The target was a bacterial HepT-like domain-containing protein, possibly just one domain of the full chain. Its site lay across a set of helices and an adjoining loop, against which an 81-residue minibinder placed its first and third helices.

Target sequence: MEKYALLLGYFEKQVPIIEKLYGQVRDLDVTDEDKGYVFALKVHQLYTAIEDLFKQIAEVFENKIQDPAAFRKELLLRMNLTVPQIRPAVIGDDSLRLLDKLRAFRHFVRHAYDVELDTDELLLLQNKLNQHFSRVIRDLEAFRKFTETLLASPKND

Starting binder: SGLSEEEKEKKRKELWEKVWDIIDEAFKVLEKGDKKEIKAMRKYVKKLKAKIEEKQEELEVSPAARAKTLRLLRNIIEFLQ

Structure prediction before any mutation:
Amino acid sequence: MEKYALLLGYFEKQVPIIEKLYGQVRDLDVTDEDKGYVFALKVHQLYTAIEDLFKQIAEVFENKIQDPAAFRKELLLRMNLTVPQIRPAVIGDDSLRLLDKLRAFRHFVRHAYDVELDTDELLLLQNKLNQHFSRVIRDLEAFRKFTETLLASPKND
Amino acid sequence: SGLSEEEKEKKRKELWEKVWDIIDEAFKVLEKGDKKEIKAMRKYVKKLKAKIEEKQEELEVSPAARAKTLRLLRNIIEFLQ
């Protein structure tokens, strides 16, 4: 009960941060070299903010899982899984595909110190982000509503 | 200095990880910090940028990688205004 209320408070603070970070990259001119690096930095920040929300969800819902197979998968992949009797999937397949691209981009930027950013890849990523970001928000709001039902529901079946 | 190229490359990667640790810390301050914390972080990043540039020269980091680091850290300093 208290853990669900704390998670809902975290949603209330974190989702606006995620939306603000998306707003900062939506119309950025990534063909300018300096703004390409601003885009890379902001996308890294955006994915980290989403990942932090997923970590809080995992902390609340996955501590009492009896089946260890769910813990073997990466955090992002776990958010796309229904965990029977525990929680629905946090994100659908479309959101997973977009977020996996953001995760791969963050990994590339963080580790490729001697490789230049490719403008065409930045444009492609920005376009995919603009096409699918609203689905990510919709999925997160649906999961927030699920969590709200847990506060309103009887503690027993 | 007396390091093998293999040892230099390991240290270049470690230095790059430090650059990203600084960036991550700056983002946390931008998200949750007050005006005093933002100003302090900006000063700290400027000081570390100078030290990182000195280390990159010592480790013979390529001009392209040095320029990339400079652009990243300059943007972070700008975000911290």

On the target, Leu41 and Tyr37 formed a hydrophobic patch, with acidic Glu33 and Asp34 nearby. Arg110 sat near the end of another helix, just before the loop running from Ala112 to Glu116. The structures and all effects on binding described here were computed, not measured. Mutations were always in the binder, and the residues they are said to contact belong to the target.

The first mutant was A65K+L72E, both in helix 3, where Ala65 lay against Tyr113 and Asp114, and Leu72 against Tyr37 and Leu41. It ranked far worse than the starting design. The binder could no longer be placed reliably. A carboxylate on the hydrophobic patch was a plausible cause, though a lysine crowding the loop could also have contributed.

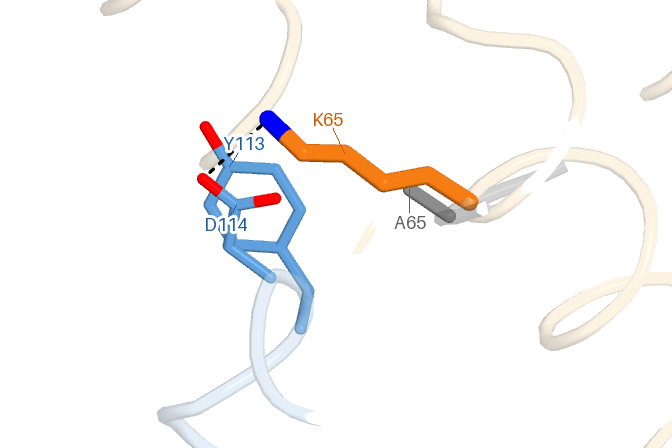
A65K beside target Tyr113 and Asp114, with the old side chain in gray, the new one in orange and target residues in blue. The close-ups each come from a single predicted structure, whose polar contacts are dashed; only those that persist from model to model count as bonds in the text.

E31F+A67K changed a helix 1 glutamate that touched Ile17 and a helix 3 alanine with no consistent partner. The modelled interaction got stronger, and this became the running best. Phe31 spread over Ile17, Leu21 and Gln45, Lys67 formed a salt bridge with Glu33, and the binder's Arg74 gained one with Asp34. Both a ring on aliphatic side chains and a cation beside acids made chemical sense, but their contributions could not be separated.

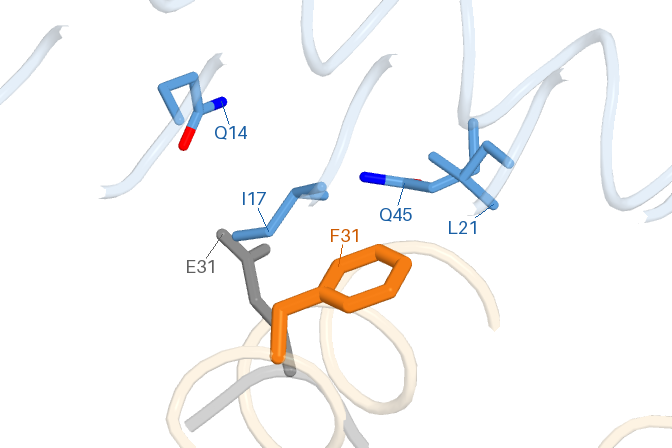
E31F with target Gln14, Ile17, Leu21 and Gln45.

In F27L+N75R, the helix 1 phenylalanine had rested on Leu41 and Gln45, while the helix 3 asparagine only grazed Asp34, Tyr37, Val38 and Leu41. Predicted binding was much weaker than for the running best. Arg75 paired with Asp34 and lay along Val38 and Leu41, but Leu27 traded Leu41 for His44. The binder's Ile23 also left Leu41, and its Lys67 lost Glu33. These losses probably outweighed the new salt bridge.

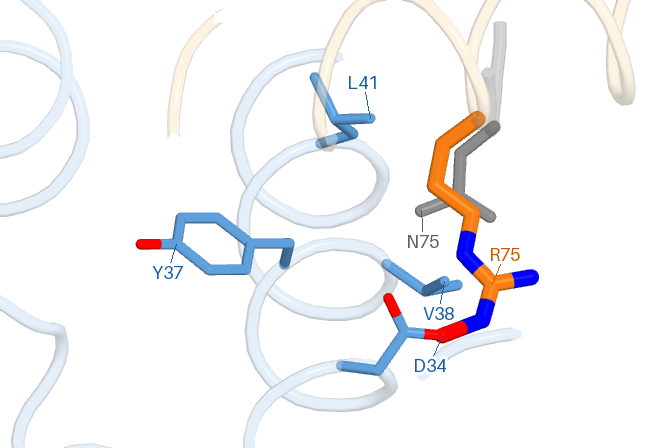
N75R with target Asp34, Tyr37, Val38 and Leu41.

K68A truncated a helix 3 lysine that lay on Tyr37 and hydrogen-bonded to the backbone of Ala112 and Val115. The mutant scored far below the running best, with no dependable binding orientation. The lysine seemed to tie the target's helix and loop to the binder, using its methylenes for packing and its amine for hydrogen bonding, and alanine could replace neither.

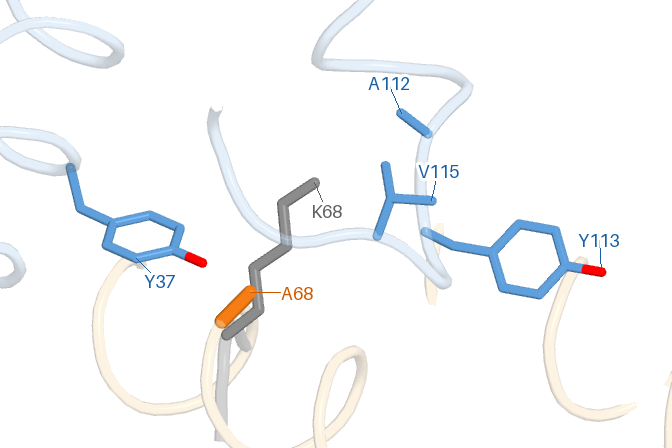
K68A with target Tyr37, Ala112, Tyr113 and Val115.

Near the end of helix 3, F79D replaced a ring that covered Val38, Leu41 and Lys42. This ranked worse. Asp79 made a salt bridge with Lys42 but gave up the packing, and the binder's Phe27 and Leu72 lost Leu41 and Tyr37, respectively. The ion pair apparently repaid only part of the lost hydrophobic contact.

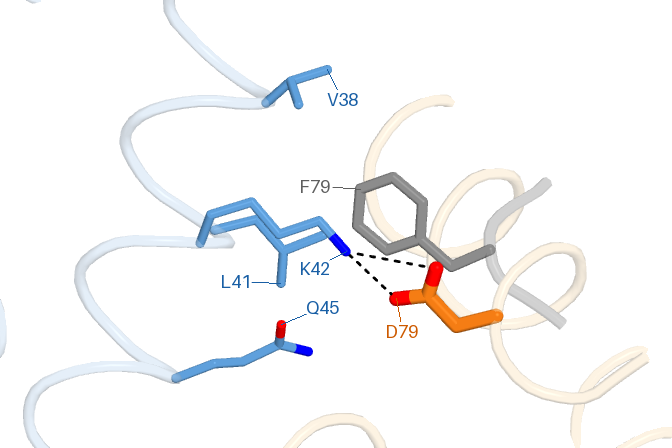
F79D with target Val38, Leu41, Lys42 and Gln45.

E17L altered a helix 1 glutamate that had no lasting contact with the target. Predicted binding was essentially unchanged, and the mutation was not kept. Leu17 leaned on Arg110, but this probably peripheral contact brought no net benefit.

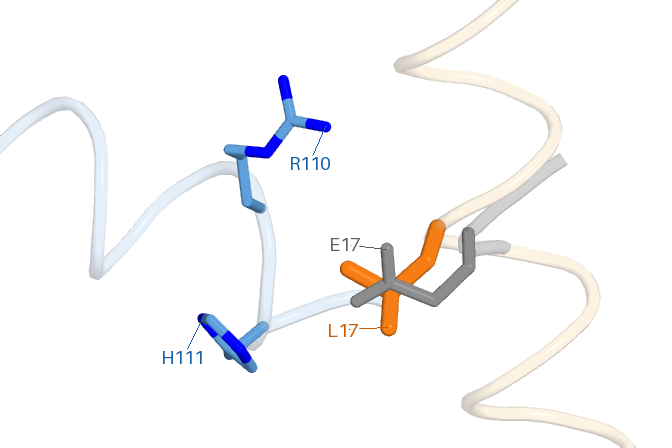
E17L with target Arg110 and His111.

F79L put an aliphatic side chain in place of the ring on Val38, Leu41 and Lys42. The modelled interaction got much weaker. Leu79 only brushed Leu41 and Lys42, so hydrophobicity alone seemed insufficient. Leucine lacked both the reach of phenylalanine and the compensating charge of aspartate.

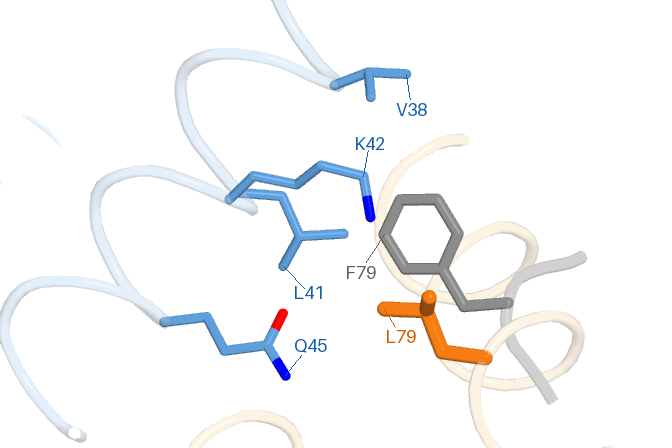
F79L with target Val38, Leu41, Lys42 and Gln45.

W20Q replaced the helix 1 tryptophan that sat among Leu41, His44, Val109 and Arg110 and hydrogen-bonded to the Val109 backbone. It ranked far worse, and the prediction did not settle on a convincing complex. Glutamine could in principle have donated a hydrogen bond, but it presumably could not fill the space between target helices as the indole had.

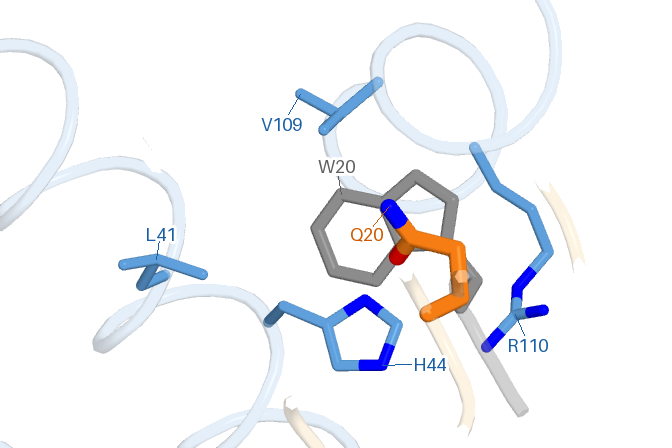
W20Q with target Leu41, His44, Val109 and Arg110.

W20N+I76K changed that same tryptophan along with a helix 3 isoleucine that touched Leu41. The pair scored far below the running best. Again the binder's placement was uncertain. Given W20Q, losing the indole may have been enough, so the cost of a lysine beside Leu41 remained unknown.

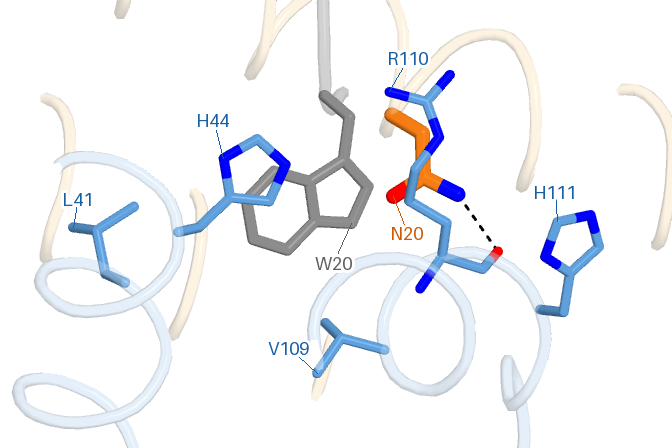
W20N with target Leu41, His44, Val109, Arg110 and His111.

A64I enlarged a residue near the start of helix 3 that had only just reached Glu116. Predicted binding was stronger, and the mutation joined E31F+A67K in the running best. Ile64 lay against Asp114, Val115 and Glu116. The binder's Lys67 added a salt bridge to Glu116 and its Lys68 settled against Tyr113 and Val115, although its Asp21 lost a salt bridge to Arg110. The branched side chain probably filled a gap beside the loop and helped seat its neighbours.

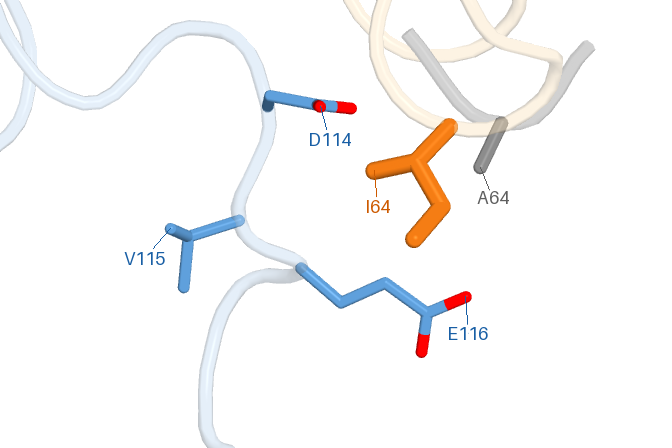
A64I with target Asp114, Val115 and Glu116.

L72M exchanged the leucine on Tyr37 and Leu41 for an unbranched residue of similar size. It ranked far worse than the new running best. Met72 held Leu41 but not Tyr37, while the binder's Arg12 came off Tyr113 and its Lys68 stopped packing against Val115. A flexible chain may have supported Tyr37 poorly, with effects extending to the loop.

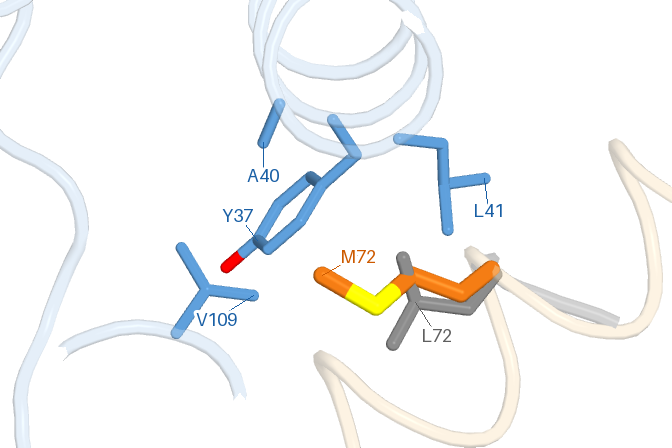
L72M with target Tyr37, Ala40, Leu41 and Val109.

R71K swapped cations at a helix 3 position where arginine paired with Glu33 and rested on Tyr37. The mutant scored about level with the running best and was not carried forward. Lys71 preserved those contacts and added a salt bridge to Asp34, suggesting that either long, positive side chain would serve.

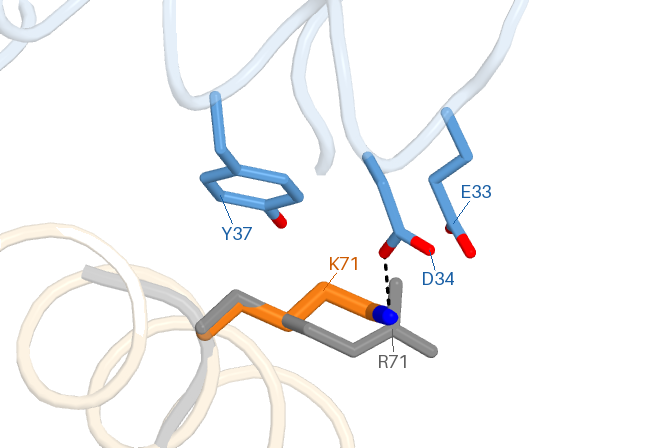
R71K with target Glu33, Asp34 and Tyr37.

E9Q+F27H altered helix 1, where Glu9 hydrogen-bonded to Tyr113 and Phe27 touched Leu41 and Gln45. The modelled interaction got weaker. Gln9 retained the hydrogen bond, whereas His27 kept Gln45 but lost Leu41. That made the smaller, more polar ring the likelier cause, although neither mutation was tested alone.

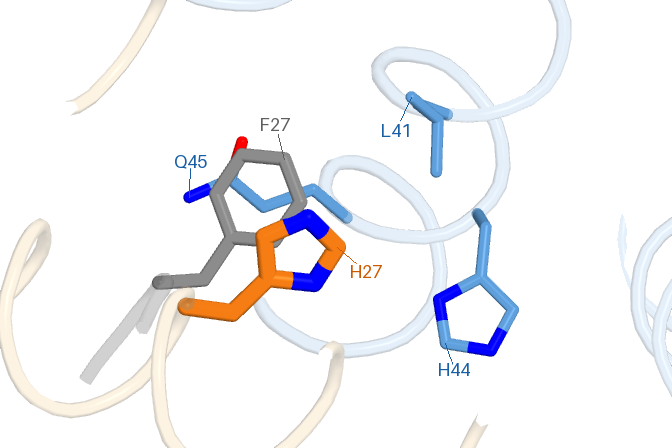
F27H with target Leu41, His44 and Gln45.

F79Q substituted a neutral amide for the ring over Val38, Leu41 and Lys42. Predicted binding was far weaker. Gln79 made only glancing contact with Leu41, Lys42 and Gln45, and the binder's Phe27 slipped off Leu41. Like leucine, glutamine appeared to offer neither broad packing nor a salt bridge in its place.

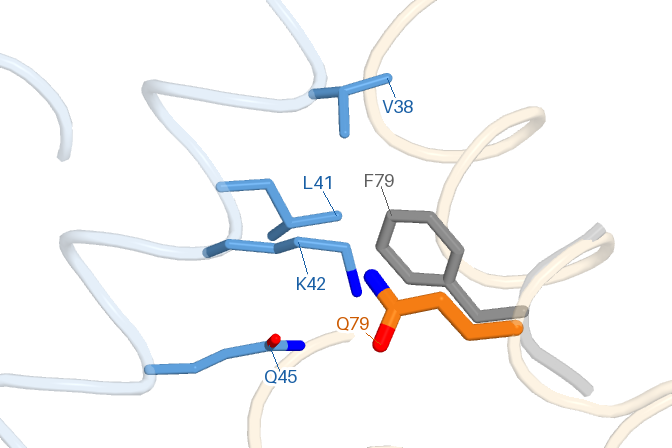
F79Q with target Val38, Leu41, Lys42 and Gln45.

W20M+N75I replaced the tryptophan spanning Leu41, His44, Val109 and Arg110, and an asparagine that by now hydrogen-bonded to Asp34. This combination ranked worse. Met20 reached only Arg110, and Ile75 exchanged the hydrogen bond for contact with Val38. A defined complex survived, unlike with the polar replacements of Trp20, so methionine may have partly stood in for the indole, though Ile75 could also have played a part.

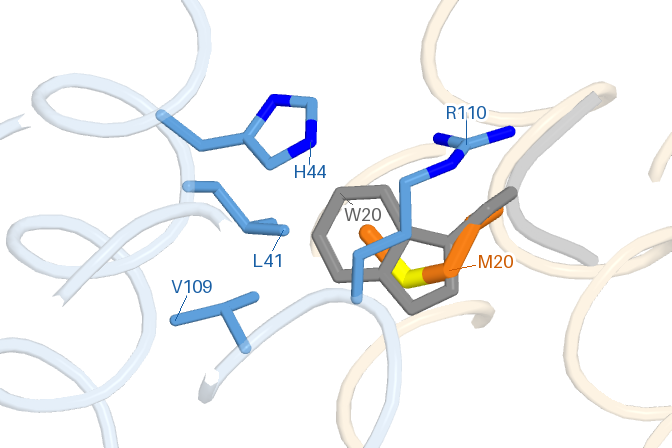
W20M with target Leu41, His44, Val109 and Arg110.

W16M+F31W changed two helix 1 aromatics. Trp16 had lain against Arg110 and Tyr113 and hydrogen-bonded to the Arg110 backbone, while Phe31 covered Ile17, Leu21 and Gln45. The mutant scored below the running best. Trp31 kept those partners and added Ala49, but Met16 retained only Tyr113. The loss at Arg110 plausibly exceeded anything the larger ring gained.

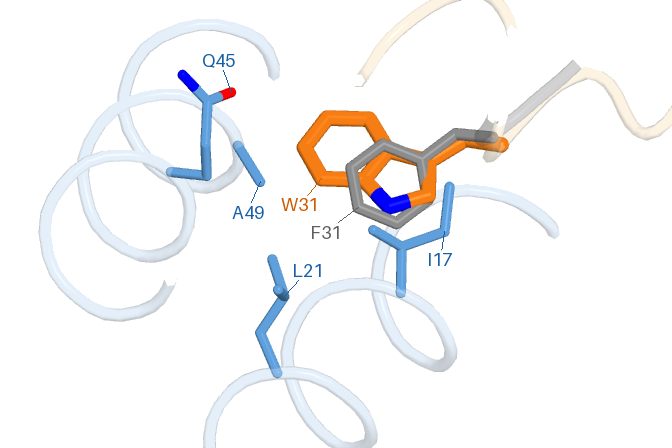
F31W with target Ile17, Leu21, Gln45 and Ala49.

L72F introduced a ring where leucine met Tyr37 and Leu41. The ranking hardly moved, and leucine stayed. Phe72 kept both partners and also reached Ala40. Set beside L72M, this suggested that maintaining contact with Tyr37 mattered more than adding bulk.

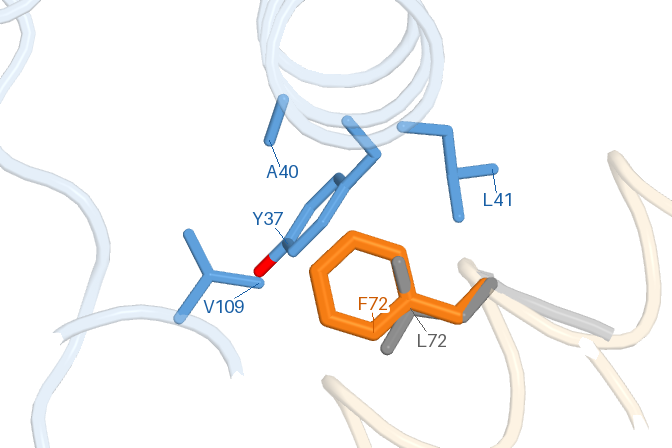
L72F with target Tyr37, Ala40, Leu41 and Val109.

F79D then recurred, now with Ile64 in the binder, again removing the ring from Val38, Leu41 and Lys42. Predicted binding was weaker. As before, Asp79 paired with Lys42 while the binder's Phe27 lost Leu41 and its Leu72 lost Tyr37. Better packing at the loop evidently did not make this ring dispensable.

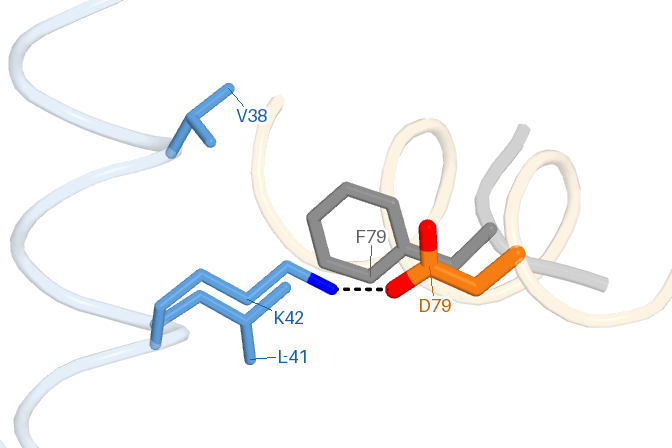
F79D with target Val38, Leu41 and Lys42.

K13E+A65L changed a residue in helix 1 and another in helix 3, both of which leaned on Tyr113. The modelled interaction got weaker. Glu13 and Leu65 both still touched Tyr113, so the contacts did not explain the decline.

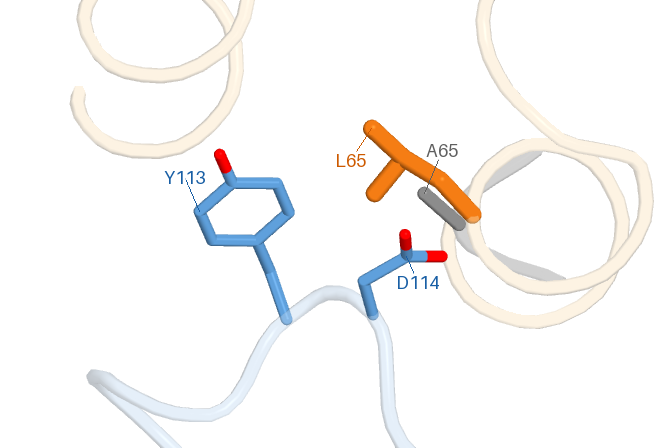
A65L with target Tyr113 and Asp114.

The best design overall carried E31F+A64I+A67K. It ranked far better than the start, and its interface was predicted with confidence.

Final binder: SGLSEEEKEKKRKELWEKVWDIIDEAFKVLFKGDKKEIKAMRKYVKKLKAKIEEKQEELEVSPIARKKTLRLLRNIIEFLQ

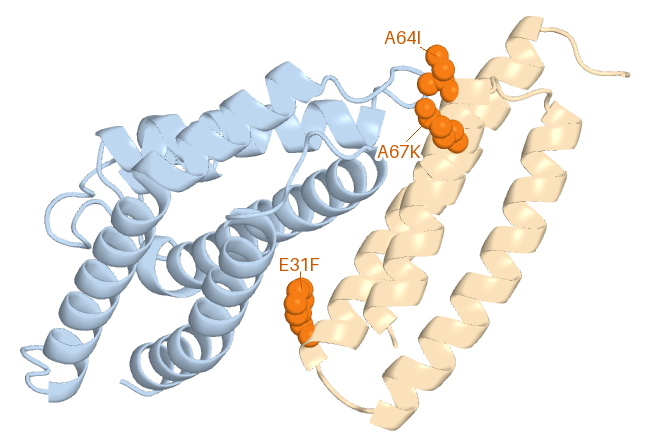
The final complex, with the target in pale blue, the binder in pale orange and the side chains that differ from the start as orange spheres.

Taken together, the predictions favored a binder that surrounded the target's Leu41 with large hydrophobic side chains. On the binder, that meant tryptophan at 20, phenylalanine at 79, and leucine or phenylalanine at 72 to cover the target's Tyr37 as well, with Ile23 and Ile76 completing the cluster. The binder's Phe27 and Trp16 also looked worth keeping, though the evidence came only from paired mutations. At the target's loop, the predictions favored lysine at binder position 68 for backbone hydrogen bonds and isoleucine at 64 for packing. Toward the edges, they favored the combination of Phe31, on the target's Ile17 and Leu21, with Lys67, facing its Glu33 and Glu116, and they accepted either arginine or lysine at 71.

The changes to avoid were shortening the binder's Lys68, putting methionine at 72, and replacing its central aromatics with smaller or polar residues. New salt bridges did not rescue predicted binding when they came at the expense of packing around the target's Leu41.